# Substitutions in an antibody against a fungal A/B barrel protein

The target was a stress-response A/B barrel domain-containing protein from the leotiomyceta fungi, possibly just one domain of it.

Target sequence: MVVYHIVLLQVKSGASPENVKNAISNIETLKDTCLHRDTGAPYMLSSVGGRDNSLEGLQNGITHVIVEQFHSEEDRQYYLKHEEGHKNFVKGLAGLVDKVQIVGFTPGVF

Starting antibody Fv: VH: EVQLVESGGGLVQPGGSLRLSCAASGFPEDYLVIHWVRQAPGKGLEWVAKINTRRDKIYYADSVKGRFTISADTSKNTAYLQMNSLRAEDTAVYYCSRLTFDESGGLVQYWGQGTLVTVSS VL: DIQMTQSPSSLSASVGDRVTITCRASQDSDDDVAWYQQKPGKAPKLLIYSDTVLYSGVPSRFSGSRSGTDFTLTISSLQPEDFATYYCQQSSDNQLKTFGQGTKVEIK

Co-folded model of the target and the binder:
Amino acid sequence: MVVYHIVLLQVKSGASPENVKNAISNIETLKDTCLHRDTGAPYMLSSVGGRDNSLEGLQNGITHVIVEQFHSEEDRQYYLKHEEGHKNFVKGLAGLVDKVQIVGFTPGVF
Amino acid sequence: EVQLVESGGGLVQPGGSLRLSCAASGFPEDYLVIHWVRQAPGKGLEWVAKINTRRDKIYYADSVKGRFTISADTSKNTAYLQMNSLRAEDTAVYYCSRLTFDESGGLVQYWGQGTLVTVSS
Amino acid sequence: DIQMTQSPSSLSASVGDRVTITCRASQDSDDDVAWYQQKPGKAPKLLIYSDTVLYSGVPSRFSGSRSGTDFTLTISSLQPEDFATYYCQQSSDNQLKTFGQGTKVEIK
């Protein structure tokens, strides 16, 4: 079943806007560049990110959001455990963020 | 028809050489990710080597490192296992295998039928 | 190299029995385990991958589990077609695909 992986970031107030933009925009390339080691094929359904633009004032310090979608829990676990694109993304956040929250869900499971 | 076919097995003396082929037909991919797995008569499965031509990665089991060379010709959709300095313990049926995703992202595994290598004086 | 020690090496059981096969990895790691079935003269057939996931078309009587370095394949109600040899396989971050020694399941 399709699963979602959501990363909520609070970017440091002093962080370089260019470095933040570069780190976040690289997320959108992952759908095409992350290739499964066993099949050689792409396995992510989507990988998108952006700056918070909510109007309610309830973002609780979150400044940026990344949303990733996988065909299955197995593909999400592969991404988290083995994917170099994920490891490089995590490394690229070093020094840029005050807070990281991670949540995930399967649509329709309450 | 989507399939993997091994060839090149036979009888060889200790110290000799053989080259195995794994022909991949009917796959839409223009790259190869192929494993070699062997099984000695009456024994279990042993992973031997892997090639991934899309990421330029090659791996070997310690038991064959330095004696076997895996390669591929993607224009022919064929992987090869060059086996040198063969020993009696290399006697086995050699399989090639491949994993793919179907259109729904489901995992699909393929095996060839195997080719027998006998190392005997 | 990580070694996978599989037990038992063989067992005899009756149709309807619950059968349990165990593999132990020589080192603790994050690597996934797969389970294969092989009948004489045939290539192996994937049953379980990623420790617990049923391969497409595999009956639900097959299940996999993990506890630390111990991995288990369970057949909840053995059927006549389940006479075969079973192998575990560990994949690692270094692409090593180590197999257990196998378990032969014989039907009484």
């Amino acid at each position: 079943m399709v699963v979602y992986h959501i990363v909520l970031l609070q970017v440091k107030s002093g962080a370089s806007p260019e470095n933040v933009k570069n780190a976040i925009s690289n997320i959108e390339t992952l759908k095409d560049t992350c290739l499964h080691r066993d099949t050689g094929a792409p396995y992510m359904l989507s990988s998108v990110g952006g700056r918070d633009n909510s109007l309610e004032g309830l973002q609780n310090g979150i400044t940026h959001v990344i949303v990733e979608q996988f065909h299955s829990e197995e593909d999400r676990q592969y991404y988290l455990k083995h994917e170099e694109g994920h490891k490089n993304f995590v490394k690229g956040l070093a020094g840029l963020v005050d807070k990281v929250q991670i949540v995930g869900f399967t649509p329709g499971v309450f | 028809e989507v399939q993997l076919v091994e060839s090149g097995g036979g009888l060889v003396q200790p110290g000799g050489s053989l080259r195995l082929s794994c022909a991949a037909s009917g796959f839409p991919e223009d790259y190869l990710v192929i494993h070699w797995v062997r099984q000695a008569p009456g024994k279990g499965l042993e992973w031997v080597a892997k090639i991934n031509t899309r990421r330029d990665k090659i791996y070997y089991a310690d038991s064959v490192k330095g004696r076997f060379t895996i390669s591929a010709d993607t224009s022919k959709n064929t992987a090869y296992l060059q086996m040198n300095s063969l020993r009696a313990e290399d006697t086995a049926v050699y399989y090639c295998s491949r994993l793919t995703f179907d259109e729904s992202g489901g995992l699909v595994q393929y095996w060839g039928q195997g080719t027998l290598v006998t190392v005997s004086s | 190299d990580i070694q996978m020690t599989q037990s038992p090496s063989s067992l005899s059981a009756s149709v309807g029995d619950r059968v349990t096969i165990t593999c132990r990895a020589s080192q603790d790691s994050d690597d996934d385990v797969a389970w294969y079935q092989q009948k004489p003269g045939k290539a192996p057939k994937l049953l379980i991958y990623s420790d617990t996931v049923l391969y497409s078309g595999v009956p639900s009587r097959f299940s996999g589990s993990r506890s630390g370095t111990d991995f288990t394949l369970t057949i909840s109600s053995l059927q006549p077609e389940d006479f075969a040899t079973y192998y575990c396989q560990q994949s690692s971050d270094n692409q090593l695909k180590t197999f257990g020694q196998g378990t032969k399941v014989e039907i009484k």

The site comprised a loop from Cys34 to Tyr43, His71 in another loop, and the helical residues Thr33, Glu74, Asp75, Lys81, His82 and Lys87. Numbering is sequential along each chain. Antibody residues are marked heavy or light, and unmarked ones belong to the target.

Every complex here was modelled, and every binding outcome is a prediction, not a measurement.

## Light D32Q

In the starting design, light Asp32 in CDR-L1 formed a salt bridge with Lys81. Glutamine made a far poorer predicted binder. No reliable pose emerged, but losing the negative charge beside that lysine was a plausible cause.

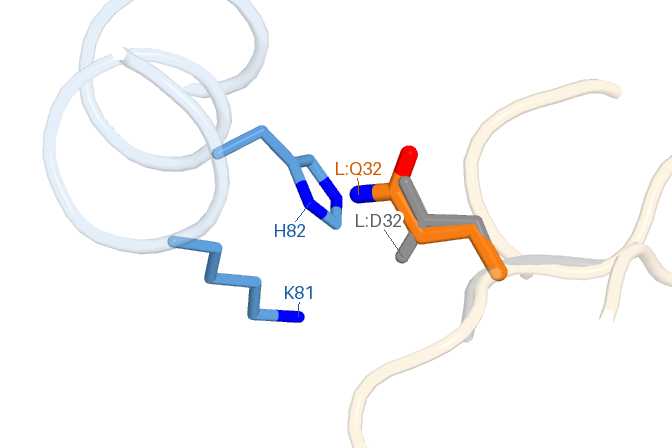
Light D32Q overlaid on the earlier pose near Lys81 and His82, with the old side chain gray, the new one orange and target residues blue. Dashes in these pictures mark polar contacts in a single prediction; the text goes by what most predictions agree on, which may be fewer bonds.

## Heavy L99Y

Heavy Leu99 in CDR-H3 rested against Asp38. With tyrosine, the modelled interaction got stronger, and this design became the current lead. The larger ring reached Thr39 as well, probably fitting the loop more fully. Elsewhere, heavy Arg55 gained a hydrogen bond to the Thr33 backbone, and light Asp32 engaged Arg37 and His82.

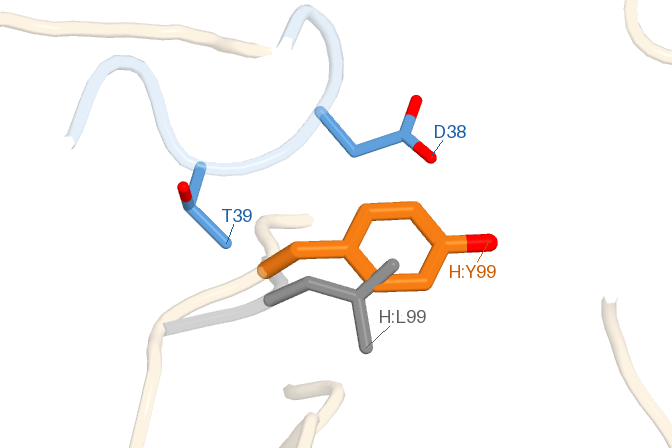
Heavy L99Y beside Asp38 and Thr39.

## Light D30N

Light Asp30 in CDR-L1 lay against Lys81 and hydrogen-bonded to it through its own backbone. Asparagine was predicted to stabilize the complex and was carried forward. Its amide, which can donate hydrogen bonds as aspartate cannot, may explain the new bond to the Lys81 backbone. Light Asp31 also gained a bond to Lys81, and light Ser91 one to Arg37.

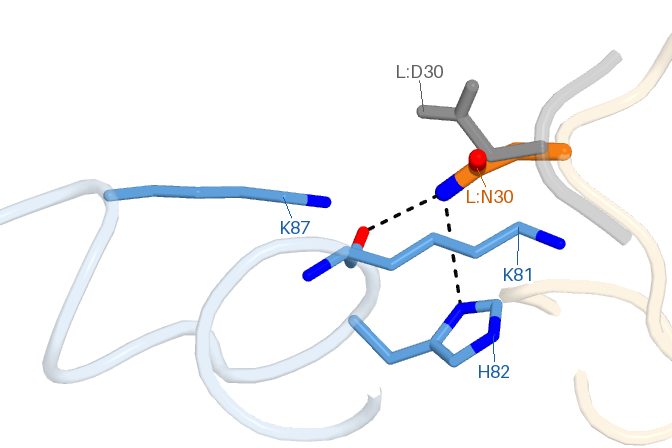
Light D30N with Lys81, His82 and Lys87.

## Light N30L

Leucine next replaced light Asn30, which touched Lys81 and bonded to its backbone. The modelled interaction got weaker. Leucine kept the packing but could not hydrogen-bond, suggesting that shape alone was insufficient. Light Asp31 also lost its bond to Lys81, and light Asp93 its salt bridge with Lys87.

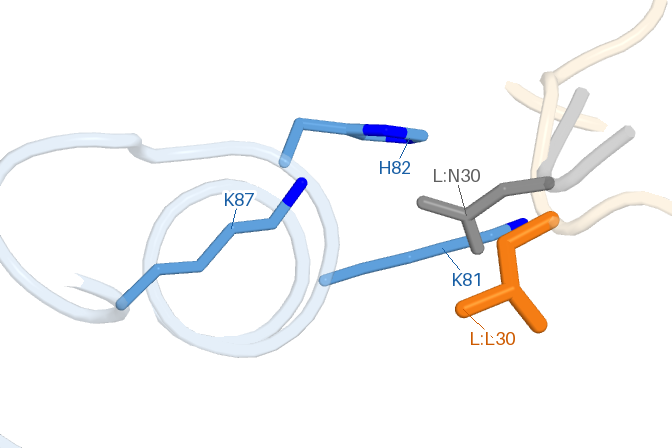
Light N30L with Lys81, His82 and Lys87.

## Light Q95K

Light Gln95 in CDR-L3 leaned on Arg37. The lysine design was a poorer predicted binder. Lysine found no lasting contact, perhaps repelled by the arginine, and light Asp93 lost its salt bridge to that same residue.

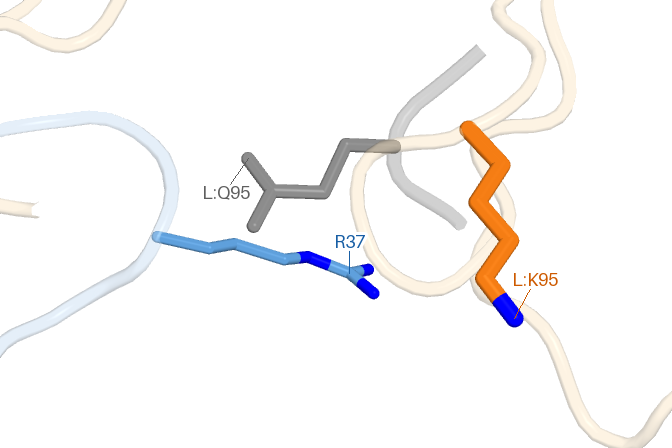
Light Q95K near Arg37.

## Light D51Y + Q95E + K97V

Light Asp51 in CDR-L2 grazed Lys81, while in CDR-L3 light Gln95 met Arg37 and light Lys97 formed a salt bridge with Asp38. Together, the substitutions were predicted to destabilize the complex greatly. The glutamate stayed against Arg37, but neither tyrosine nor valine held a contact. The lost salt bridge may have mattered, though no substitution was tested alone.

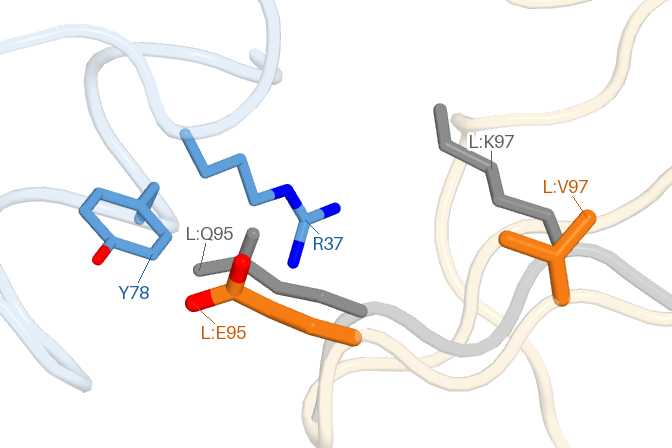
Light Q95E and K97V near Arg37 and Tyr78, with the old binder overlaid on the new pose.

## Heavy F101L + heavy L107Y + light D32W

In CDR-H3, heavy Phe101 nestled among His36, Thr39, Ala41 and Tyr43, and heavy Leu107 brushed Thr39. Light Asp32 paired with Arg37 and Lys81 and hydrogen-bonded to His82. The modelled interaction got much weaker, and the pose was uncertain. Given light D32Q, removing the aspartate might have been enough, leaving the heavy substitutions unjudged.

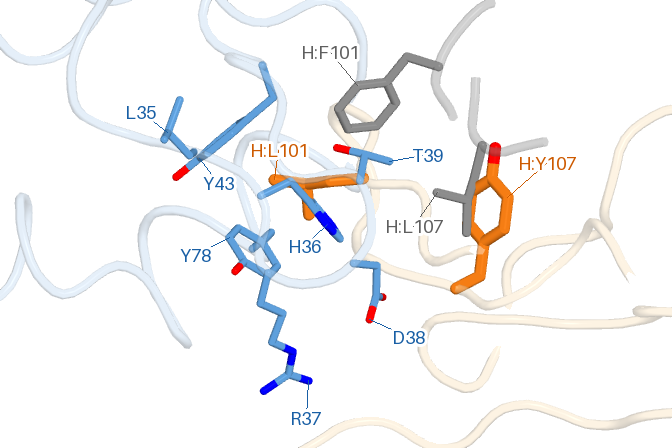
Heavy F101L and L107Y overlaid on the earlier pose near Leu35 through Thr39, Tyr43 and Tyr78.

## Light D93R

Light Asp93 in CDR-L3 made salt bridges with Arg37 and Lys87 and a hydrogen bond to His82. Arginine gave a much poorer predicted binder that could not be placed with confidence. Reversing the charge probably turned attraction to this basic patch into repulsion.

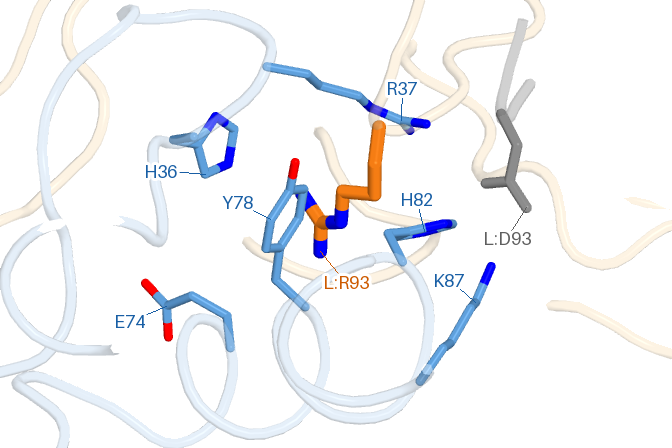
Light D93R overlaid on the earlier pose near Arg37, His82 and Lys87.

## Heavy Y31N + R55M + F101R

Heavy Tyr31 in CDR-H1 bonded to the Thr39 backbone and covered Gly40. Heavy Arg55 in CDR-H2 bonded to the Thr33 backbone and touched Leu35, while heavy Phe101 sat against His36, Thr39, Ala41 and Tyr43. This combination was predicted to destabilize the complex severely.

Asparagine kept only the Thr39 bond, and methionine only the Leu35 contact. The new arginine formed a salt bridge with Asp75 but retained just Tyr43 of the ring's partners. Lost aromatic packing was a possible cause, although the effects could not be separated.

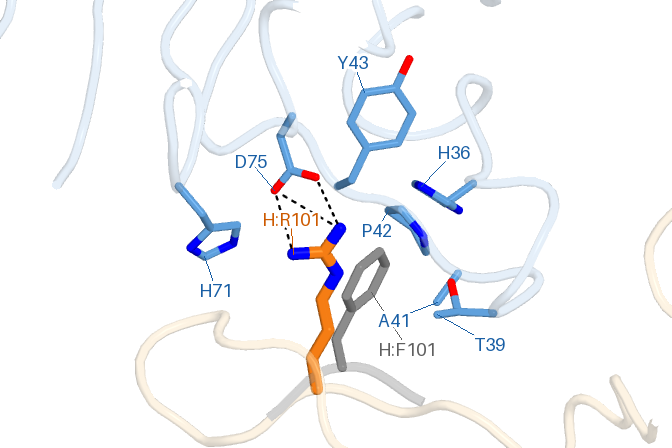
Heavy F101R with His36, Thr39, Ala41, Tyr43 and Asp75.

## Heavy S104D + heavy G106R + light D31Q

In CDR-H3, heavy Ser104 skimmed His71 and heavy Gly106 had no regular partner. Light Asp31 in CDR-L1 bonded to Lys81 through its own backbone. The result was a better predicted binder and became the current lead. Contacts at all three positions stayed the same, so they did not explain the gain, and no single substitution could be credited.

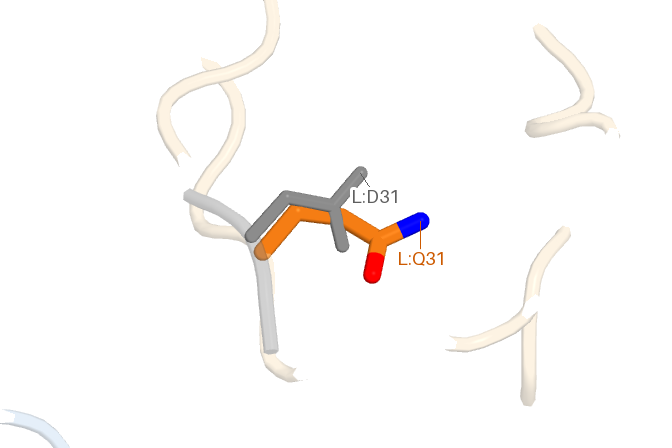
Light D31Q, with no target residue close enough to be drawn.

## Heavy V33A

Heavy Val33 in CDR-H1 made only glancing contact with Arg37 through Gly40. With alanine, the modelled interaction got far weaker. Alanine settled against Thr39, but heavy Tyr31 and heavy Arg54 lost their bonds to the Gly40 backbone, as did heavy Lys50 to the Arg37 backbone. Valine may have set the spacing those neighbours needed.

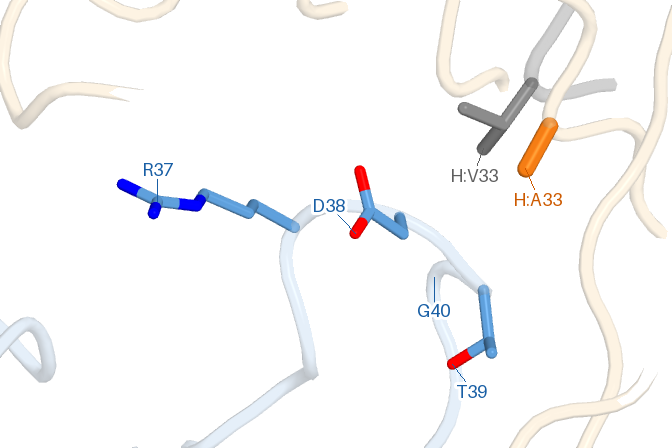
Heavy V33A beside Arg37, Asp38, Thr39 and Gly40.

## Heavy R55M

Heavy Arg55, which touched Leu35 and bonded to the Thr33 backbone, was now changed alone. Predicted binding was about the same, and the current lead was kept. Methionine preserved the Leu35 contact without the bond, and heavy Tyr99 slipped off Thr39. The bond appeared dispensable, which pointed to heavy Y31N or F101R in the earlier triple substitution.

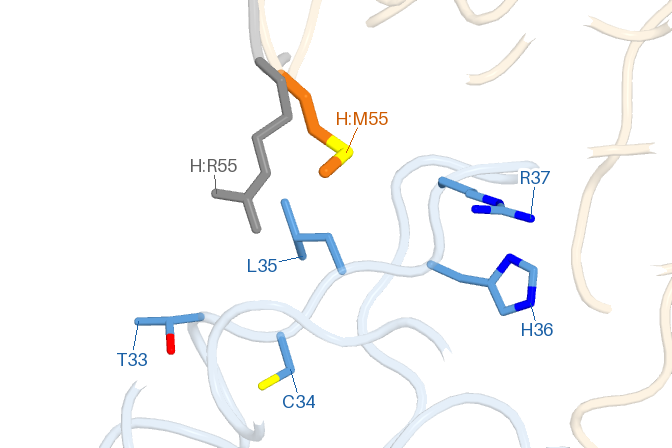
Heavy R55M beside Thr33 through Arg37.

## Light D32N

Light Asp32 still paired with Arg37 and Lys81 and bonded to His82. Asparagine was predicted to destabilize the complex sharply, and no dependable pose was found. Since asparagine nearly matches aspartate in size, charge was probably what mattered, consistent with the glutamine and tryptophan designs.

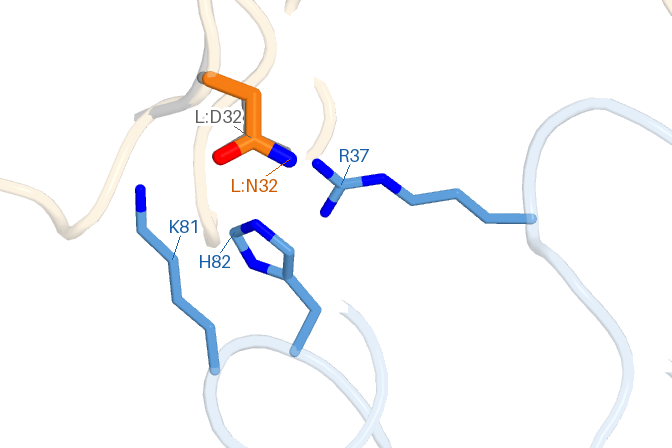
Light D32N overlaid on the earlier pose near Arg37, Lys81 and His82.

## Heavy V33H

Histidine replaced heavy Val33 and its faint contacts with Arg37 through Gly40. This was a far poorer predicted binder. The ring pressed against Asp38, Thr39 and Gly40 and bonded to their backbones, while heavy Tyr31 lost its packing with Thr39. The added contacts did not explain the decline, but together with alanine this suggested a space sized for valine.

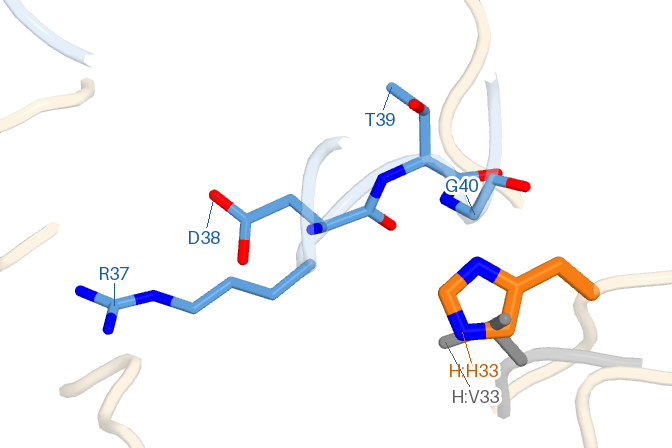
Heavy V33H beside Arg37, Asp38, Thr39 and Gly40.

## Heavy H35Y

Heavy His35 in CDR-H1 only just reached Asp38. Tyrosine left the modelled interaction essentially unchanged and was not carried forward. It did hydrogen-bond to Asp38, but perhaps that merely replaced a bond to water.

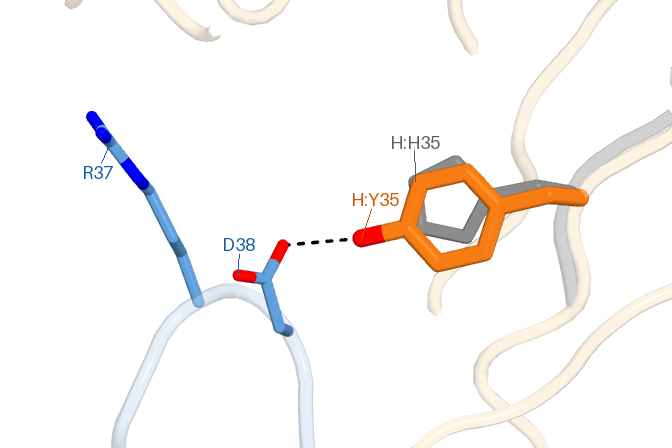
Heavy H35Y near Arg37 and Asp38.

## Light D93Y

Light Asp93 again began with salt bridges to Arg37 and Lys87 and a bond to His82. The modelled interaction got much weaker with tyrosine. The ring only grazed Arg37, and light Ser91 lost its backbone bond to that residue. Since a neutral side chain fared badly, as the positive one had, the negative charge itself was probably needed.

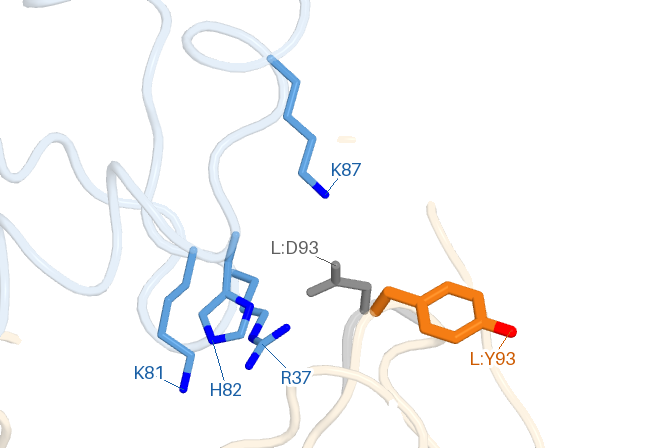
Light D93Y with Arg37, Lys81, His82 and Lys87.

## The final design

The best design carried heavy L99Y + S104D + G106R and light D30N + D31Q. It was a far better predicted binder than the start, with a confidently modelled interface.

Final sequence: VH: EVQLVESGGGLVQPGGSLRLSCAASGFPEDYLVIHWVRQAPGKGLEWVAKINTRRDKIYYADSVKGRFTISADTSKNTAYLQMNSLRAEDTAVYYCSRYTFDEDGRLVQYWGQGTLVTVSS VL: DIQMTQSPSSLSASVGDRVTITCRASQDSNQDVAWYQQKPGKAPKLLIYSDTVLYSGVPSRFSGSRSGTDFTLTISSLQPEDFATYYCQQSSDNQLKTFGQGTKVEIK

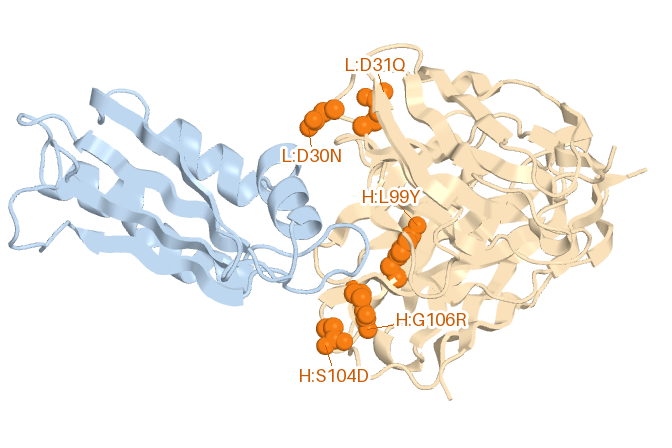
The final complex, with the target pale blue, the binder pale orange and side chains that differ from the start as orange spheres.

## What this target wants from a binder

The predictions favored acidic side chains facing Arg37, Lys81, His82 and Lys87. Light Asp32 and light Asp93 supplied them, and every design replacing either fared far worse. Nearby, asparagine suited light position 30, where it could bond to the Lys81 backbone.

Along the target's loop, the predictions favored tyrosine at heavy 99 against Asp38 and Thr39, and valine at heavy 33. Heavy Tyr31, heavy Phe101 and the salt bridge from light Lys97 to Asp38 looked worth keeping, though they were only changed in combinations. Heavy Lys50 and heavy Arg54 bonded to the loop's backbone but were never varied. Heavy positions 35 and 55 each tolerated the alternative tried.

The models argued against neutralizing either key aspartate, adding positive charge beside Arg37, putting leucine at light 30, or shrinking or enlarging heavy Val33. An extra hydrogen bond did not by itself make a better predicted binder.